# Designing a minibinder against a bacterial peroxiredoxin

Our target was a bacterial peroxiredoxin: MDSRNRTETKTLKVGDVAPDFQLGTEAKENWRLSDFRGKKNVVLAFVPFAFSGVCSAQLPAYESELDRFKDYDTEVVSISMDSPYALEAWQKAMHTTFHHLSDFYPQGKVVDLYGVRHPAGMAERALFVLDKEGTIRYIEVQHAPGEMPDNEDLFEALRKL

We started from this minibinder: NRSEEKREKLEYFLEFLAFAIDQIEGLGEYAKENPTKEARETFREVVKHNLRQIRKKYKKLIQ

Predicted starting complex, target first:
Amino acid sequence: MDSRNRTETKTLKVGDVAPDFQLGTEAKENWRLSDFRGKKNVVLAFVPFAFSGVCSAQLPAYESELDRFKDYDTEVVSISMDSPYALEAWQKAMHTTFHHLSDFYPQGKVVDLYGVRHPAGMAERALFVLDKEGTIRYIEVQHAPGEMPDNEDLFEALRKL
Amino acid sequence: NRSEEKREKLEYFLEFLAFAIDQIEGLGEYAKENPTKEARETFREVVKHNLRQIRKKYKKLIQ
């Protein structure tokens, strides 16, 4: 991990119970974090904008690694402040199969809950790894929203669960 | 320091613009390659939303 990255947020640190939330998916279905308690680990990938260059490289990389997430019994989702319609188009463009959650209305409520709103107003590029009890086991917030996380750091965090 | 705060606000505004431009260009290219009514409507709504946010942020910057 780049040493300039943060390992906690304004509201959360490793060891905290992840705040529950419900958001709509790109398919306009409800997605609730607490549904995974006792069932799966969860990776929450906050990203600044649908269709931006770095976001559009990051998420297809997770798609190419879906078997590894499944091997760790892990659900991965992205979260951004884009509308579900923009996220639906984006999913089709990227050919991803995991959910992209819309923190659009009210704008950035979950982003604020997790303490990852960039001063520019969009979500920071941030990863949270939650164990099956919903405890936060890993936080990585990029020091700049244009910086790409290293996927192997994420999988190392999953291995240690 | 008010001068440094104004510089930071300008830098954040420019960073927002960079992401918004990327989004408009990427979605626009998607809509060209996939010329459906849904893609065109999504593009229009994203541009409108980004313009509203840009206007709001610009007004705050020049106050």
């Amino acid at each position: 991990m780049d040493s300039r990255n943060r390992t906690e947020t304004k509201t959360l640190k490793v060891g905290d119970v992840a705040p529950d939330f419900q958001l709509g998916t790109e398919a306009k279905e409800n997605w609730r974090l607490s549904d995974f308690r006792g069932k799966k680990n969860v990776v929450l990938a906050f990203v600044p904008f649908a269709f931006s260059g770095v976001c559009s490289a990051q998420l297809p990389a997770y798609e190419s690694e879906l078997d590894r997430f499944k091997d760790y019994d892990t659900e991965v989702v992205s979260i951004s402040m884009d509308s579900p319609y923009a996220l639906e188009a984006w999913q089709k463009a990227m050919h991803t199969t995991f959910h992209h959650l819309s923190d659009f209305y009210p704008q950035g409520k979950v982003v604020d809950l997790y303490g990852v709103r960039h001063p520019a107003g969009m979500a920071e590029r941030a990863l949270f790894v939650l164990d099956k009890e919903g405890t936060i086991r890993y936080i990585e917030v990029q020091h700049a929203p244009g910086e790409m996380p290293d996927n192997e750091d994420l999988f190392e965090a999953l291995r240690k669960l | 320091n008010r001068s440094e705060e104004k510089r930071e606000k300008l830098e954040y505004f420019l960073e927002f613009l960079a992401f918004a431009i990327d989004q408009i260009e990427g979605l626009g290219e998607y809509a060209k390659e996939n010329p459906t009514k849904e893609a065109r409507e999504t593009f229009r709504e994203v541009v409108k939303h980004n313009l509203r946010q840009i206007r709001k942020k610009y007004k705050k910057l020049i106050q």

Every structure and outcome here came from computational prediction, and none was measured at the bench.

## The target loops around Ser52 and Ala120

We looked first at Asp22→Glu, in the binder's first helix, and the predicted call was enhanced binding. The aspartate had rested against the target's Ser52. Glutamate kept that contact and added a hydrogen bond to the backbone of neighbouring Gly53. It offered the same charge on a side chain one carbon longer, so the extra reach may have helped. Glu22 was carried forward into the working design.

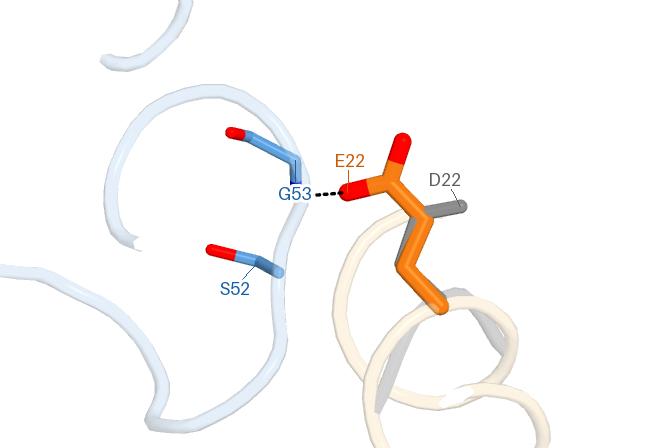
Asp22→Glu beside target Ser52 and Gly53, with the old side chain in gray, the new one in orange and the target's residues in blue. In every panel, a dashed line is a polar contact in that particular model; a bond that most other predictions lack is treated as absent in the text.

The mutant with Thr42→Ile and Lys57→Leu, both in the second helix, was expected to bind far less avidly than the working design. Isoleucine lay against the target's Tyr85 and Ala86, as threonine had. Leucine still reached the target's Ala120 but could not replace lysine's hydrogen bond to its backbone. Elsewhere, binder Glu15 gained a hydrogen bond to target His118, while binder Tyr30 and His49 lost touch with target Lys92 and Phe104, respectively. The losses may have outweighed the gain, though neither substitution could be blamed alone.

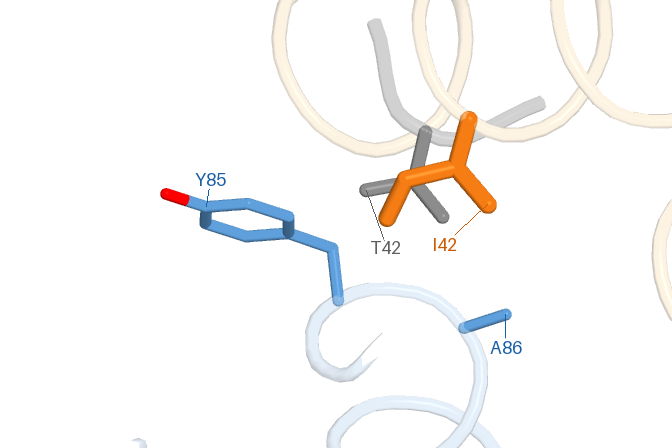
Thr42→Ile beside target Tyr85 and Ala86.

## The first helix, facing target Phe49, Phe51 and Pro145

For the variant with Gln23→Phe and Leu27→Ile, the computed strength of binding shrank sharply. The binder's Gln23 had leaned on target Phe49 while hydrogen bonding to the target's Asp82 and Ala50 backbone, and its Leu27 had met target Phe51. The variant could not be placed reliably on the target, leaving no new contacts to read. One plausible cause was that phenylalanine could make neither of glutamine's hydrogen bonds.

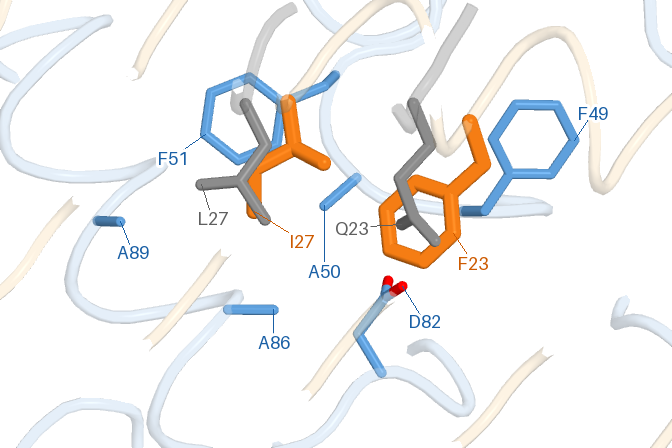
Gln23→Phe and Leu27→Ile among target Phe49, Ala50, Phe51 and Asp82.

We next assessed Glu15→Asp with Leu27→Glu, and this variant was modelled as binding far less strongly than the working design. Its position on the target was uncertain. One substitution shortened a side chain that had touched target Pro145, and the other put a charge where leucine had covered target Phe51. Burying a carboxylate against an aromatic ring is generally costly, but the trial did not separate the two effects.

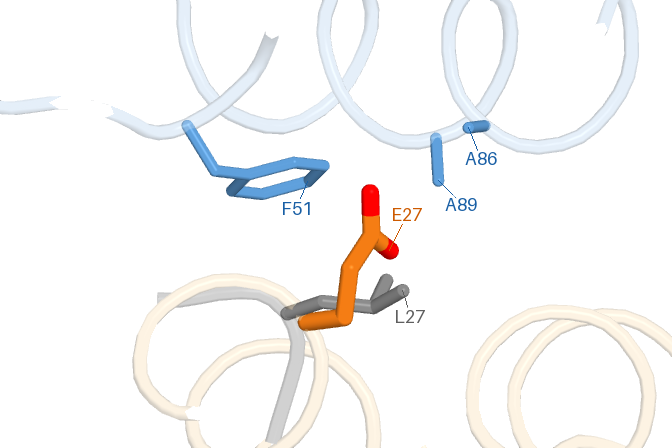
Leu27→Glu, laid onto the earlier design's pose, near target Phe51, Ala86 and Ala89.

Phe19→Leu probably made little difference to binding, going by the prediction. The binder's ring had spanned the target's Pro48, Phe49, Ser52, Met122 and Pro145. Leucine retained only Phe49 and Met122, while binder Ala20 settled against target Phe49. Perhaps covering that hydrophobic pair was the main job at this position. The working design kept Phe19.

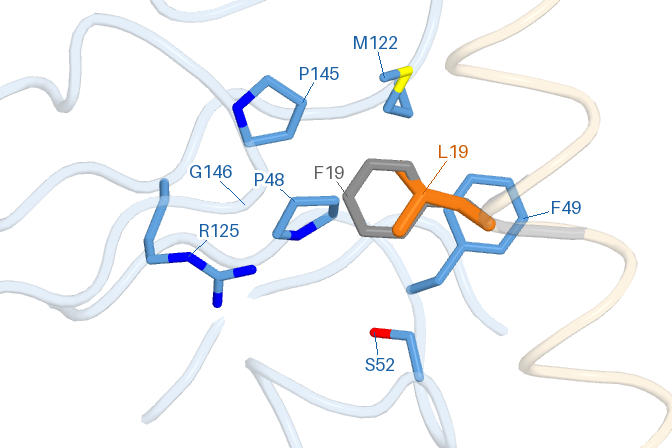
Phe19→Leu among target Pro48, Phe49, Ser52, Met122 and Pro145.

Predicted affinity following Gln23→Phe alone turned out much lower, and no dependable bound arrangement emerged. So this substitution was damaging even with binder Leu27 intact. The likely reason was that a bulky ring had replaced an amide suited to the target's Asp82 and Ala50 backbone, polar groups sitting right beside the aromatic ones.

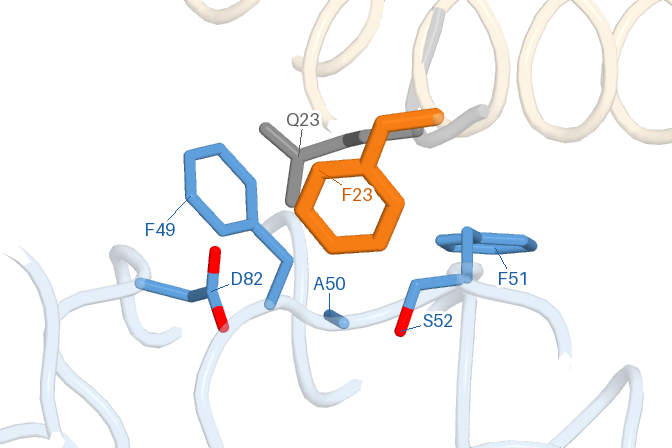
Gln23→Phe, laid onto the earlier design's pose, near target Phe49, Ala50 and Asp82.

Then we looked at Glu15→Arg with Tyr30→Arg, where the predicted call was greatly reduced binding. The binder's Tyr30 had bridged target Phe51 and a target helix bearing Ala89, Lys92 and Ala93. A flexible, positive arginine may have suited that surface poorly, especially near a lysine. However, the charge at binder position 15 was reversed too, and without a trustworthy structure the cause stayed open.

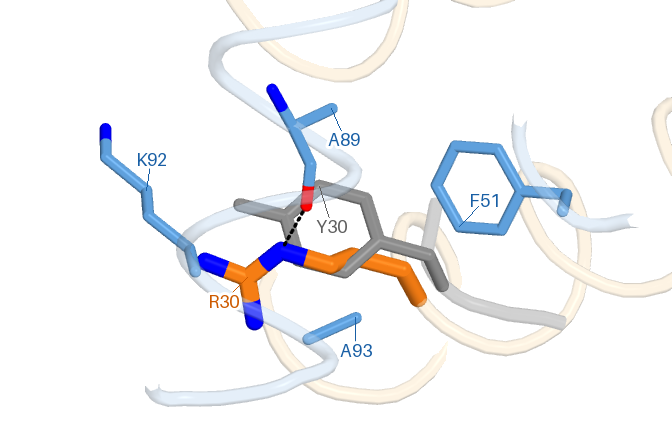
Tyr30→Arg beside target Phe51, Ala89, Lys92 and Ala93.

## Around target Ala120, Met122 and Phe49

The Lys57→Arg mutant was expected to bind about as avidly as the working design. From the second helix, arginine made a hydrogen bond to the backbone of target Ala120, just as lysine had. Either long, positively charged donor apparently served, and Lys57 stayed.

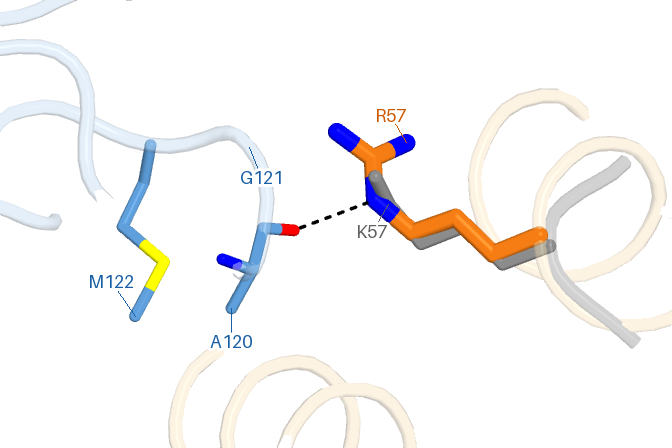
Lys57→Arg beside target Ala120, Gly121 and Met122.

For the variant with Glu15→Leu and Phe16→Tyr, neighbours in the first helix, the modelled strength of binding grew. Leucine took over glutamate's contact with target Pro145, plausibly as a better match for that nonpolar ring. Tyrosine kept phenylalanine's contact with target Phe49 and also reached target Met122. Either change, or both, could have supplied the gain, and Leu15 and Tyr16 joined the working design together.

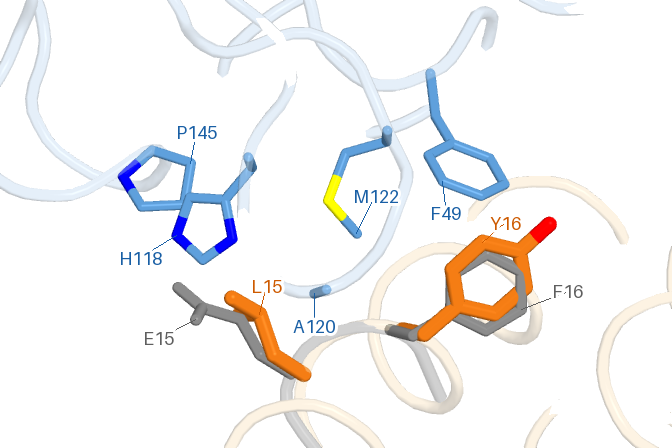
Glu15→Leu and Phe16→Tyr near target Phe49, Met122 and Pro145.

We then assessed Asn50→Asp, in the second helix, and the variant was predicted to bind about as strongly as the working design. Asparagine had only grazed target Phe49, and aspartate did the same. A new charge was presumably tolerable where contact was so slight. We kept Asn50.

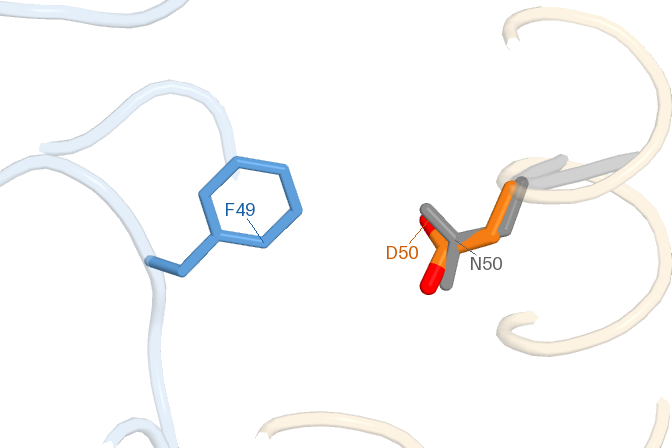
Asn50→Asp near target Phe49.

## Along the binder's first helix

Leu15→Pro with Leu27→Ile probably impaired binding severely, according to the prediction. Isoleucine still met target Phe51, but proline had no consistent contact with the target, giving up leucine's hold on Pro145. The binder's Tyr16 also shifted from target Met122 to Ala120. Proline lacks the backbone hydrogen that a helix uses for bonding, so a distorted first helix was a reasonable suspicion, although isoleucine could have contributed.

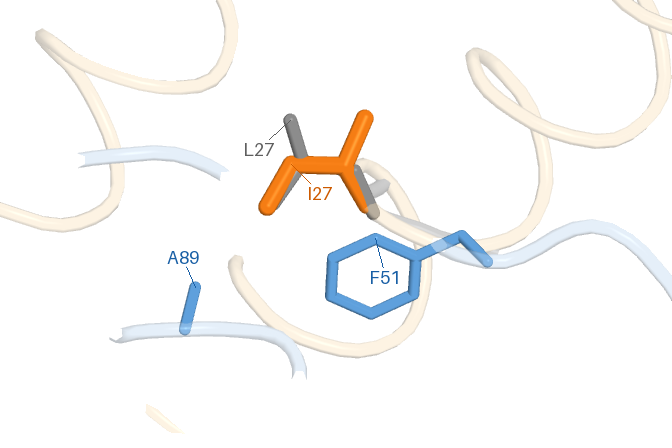
Leu27→Ile beside target Phe51 and Ala89.

Computed affinity following Phe19→Tyr turned out essentially unchanged. Tyrosine preserved all of phenylalanine's contacts and added a hydrogen bond to the backbone of target Pro145. A hydroxyl has to give up water to make such a bond, which may explain why there was no clear benefit. Phe19 remained in place.

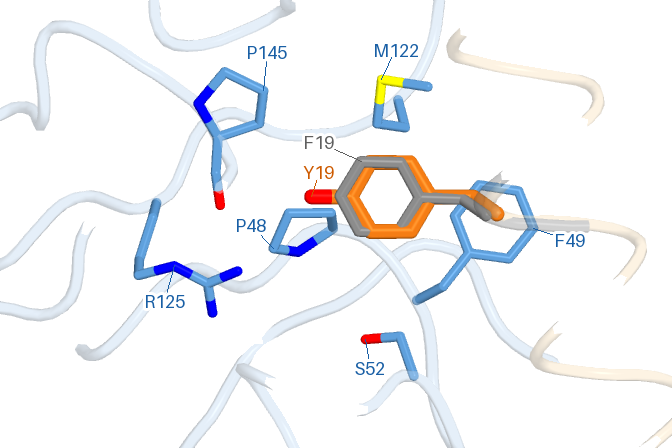
Phe19→Tyr among target Pro48, Phe49, Ser52, Met122 and Pro145.

When we looked at Tyr16→Val, the predicted call was a steep reduction in binding. Tyrosine had lain across the target's Phe49 and Met122, whereas the valine variant could not be positioned with any certainty. Both phenylalanine and tyrosine had reached target Phe49 from here, suggesting that the site needed a large side chain. Valine, short and less comfortable in a helix, probably could not stand in for them.

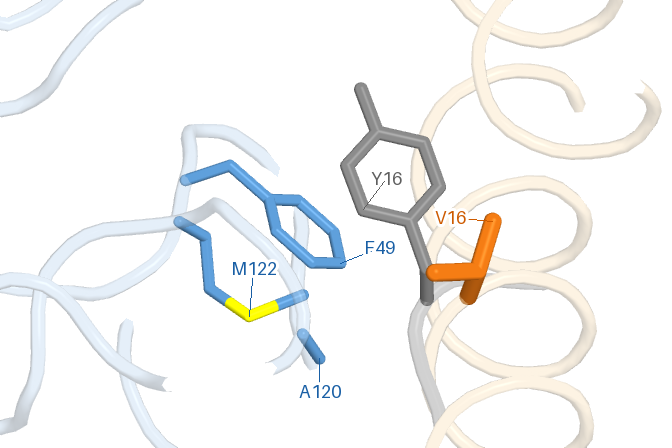
Tyr16→Val near target Phe49, Ala120 and Met122.

## The target patch around Ala50, Phe51 and Asp82

The mutant with Gln23→Met and Thr42→Val was expected to bind much less avidly than the working design. Methionine touched target Phe49 and Ala50, but glutamine's hydrogen bonds to the target's Ala50 and Asp82 were gone. Valine kept threonine's contact with target Tyr85, and binder Ala20 came up against target Phe49. The missing hydrogen bonds were the likelier explanation, though valine was never tested alone.

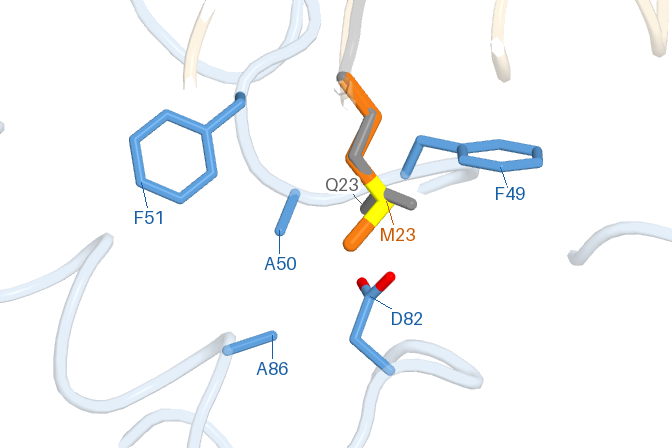
Gln23→Met among target Phe49, Ala50, Phe51 and Asp82.

For the variant with Gln23→Leu and Asn50→Tyr, the predicted strength of binding fell a long way. Leucine nestled against target Phe49, Ala50 and Phe51, and the new tyrosine also engaged Phe49. Yet glutamine's hydrogen bonds were again absent, and binder Tyr30 lost contact with target Phe51 and Ala93. Added hydrophobic contact apparently could not make up for those losses. Every nonpolar replacement of binder Gln23, alone or paired, had come with a large predicted drop.

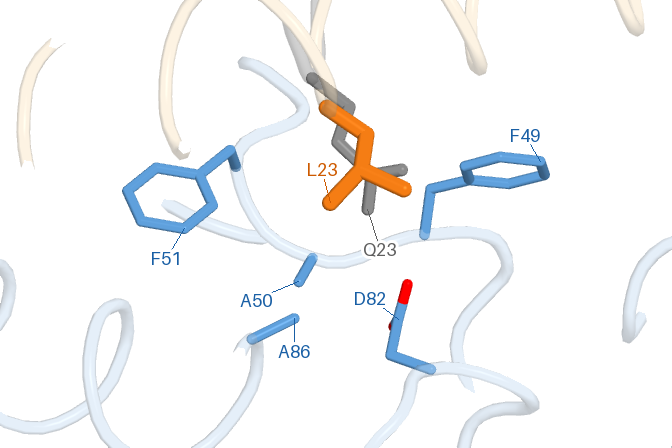
Gln23→Leu among target Phe49, Ala50, Phe51 and Asp82.

We assessed Tyr16→Phe with Leu27→Arg, and the variant was computed to bind far less strongly than the working design. It gave no reliable picture of the complex. Phenylalanine at binder position 16 had already been compatible with the interface, although it had not reached target Met122. Suspicion therefore fell more on arginine, which, like glutamate earlier, put a charge where leucine had faced target Phe51.

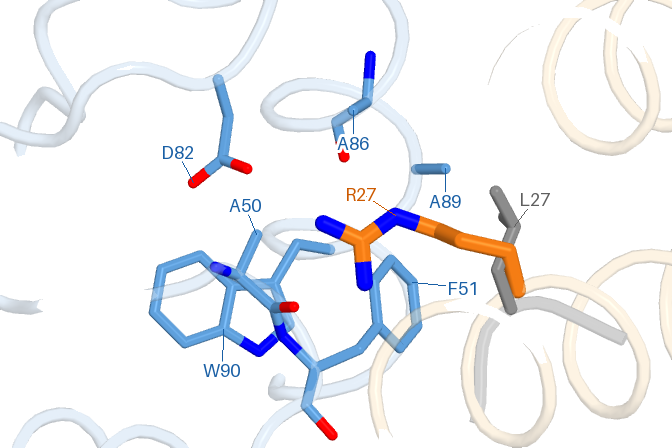
Leu27→Arg, laid onto the earlier design's pose, near target Phe51, Ala86, Ala89 and Trp90.

## The target's Phe49 loop and the adjoining helix

Ala20→Val with Glu22→Asp, both in the first helix, probably left binding much as it was, by the prediction. Valine pressed against target Phe49, which alanine had only brushed. Aspartate kept its contact with target Ser52 but lost the hydrogen bond to Gly53. Since this undid the first trial's substitution, a gain at one position may have offset a loss at the other. Neither change was carried forward.

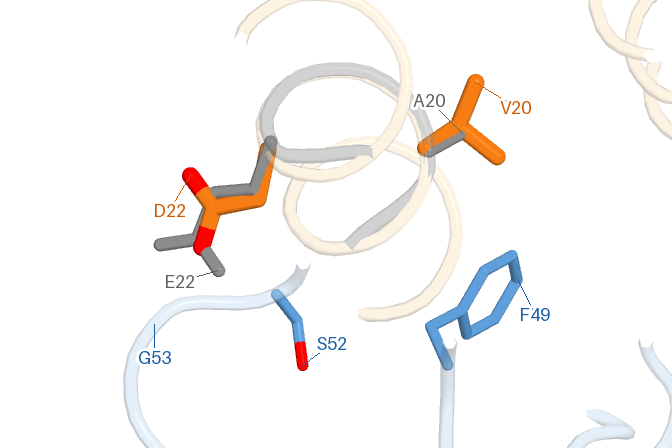
Glu22→Asp and Ala20→Val beside target Phe49, Ser52 and Gly53.

Modelled affinity following Ala20→Glu with Tyr30→His turned out lower. Glutamate brought a charged side chain against target Phe49. The smaller histidine ring retained target Phe51 and Ala89 but no longer reached Lys92 or Ala93, while binder Tyr16 picked up target Ala120. Either the misplaced charge or the reduced coverage of the target helix could have been responsible.

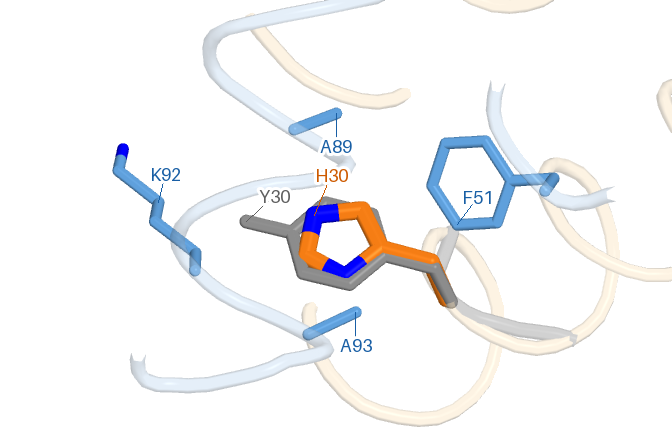
Tyr30→His beside target Phe51, Ala89, Lys92 and Ala93.

## The whole interface

The best design overall carried Asp22→Glu, Glu15→Leu and Phe16→Tyr. It was predicted to bind far better than the starting design, with a confidently modelled interface.

This was its sequence: NRSEEKREKLEYFLLYLAFAIEQIEGLGEYAKENPTKEARETFREVVKHNLRQIRKKYKKLIQ

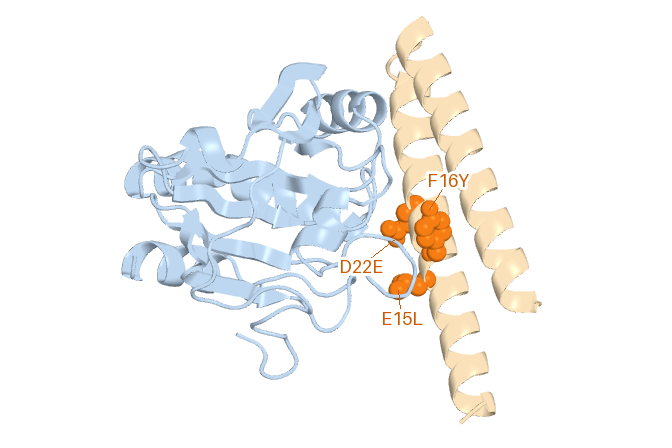
The final complex, with the target in pale blue, the binder in pale orange and the side chains that differ from the start as orange spheres.

So what did this target want? The predictions favored a largely hydrophobic first helix with well-placed polar groups. The clearest case was glutamine at binder position 23, hydrogen bonded to the target's Asp82 and Ala50 backbone. They also favored an aromatic ring at binder position 16 over target Phe49, with Tyr16 and Leu15 preferred as a pair, and glutamate at 22 to reach the backbone of target Gly53. Binder position 19 accepted phenylalanine, tyrosine or leucine, each covering target Phe49 and Met122.

On the less direct evidence of paired substitutions, the predictions favored keeping binder Leu27 and Tyr30 around target Phe51, and a donor at binder position 57 for the backbone of target Ala120, where lysine and arginine did about equally well. The binder's Tyr12, Thr42 and His49 completed the interface against the target's His118 loop, Tyr85 and Phe104, respectively, but no trial isolated their needs.

The changes to avoid, as the predictions had it, were nonpolar replacements for Gln23 and a small side chain at binder position 16. With less certainty, they also argued against proline in the first helix, charges at binder positions 20 and 27, and trading Tyr30 for arginine or histidine.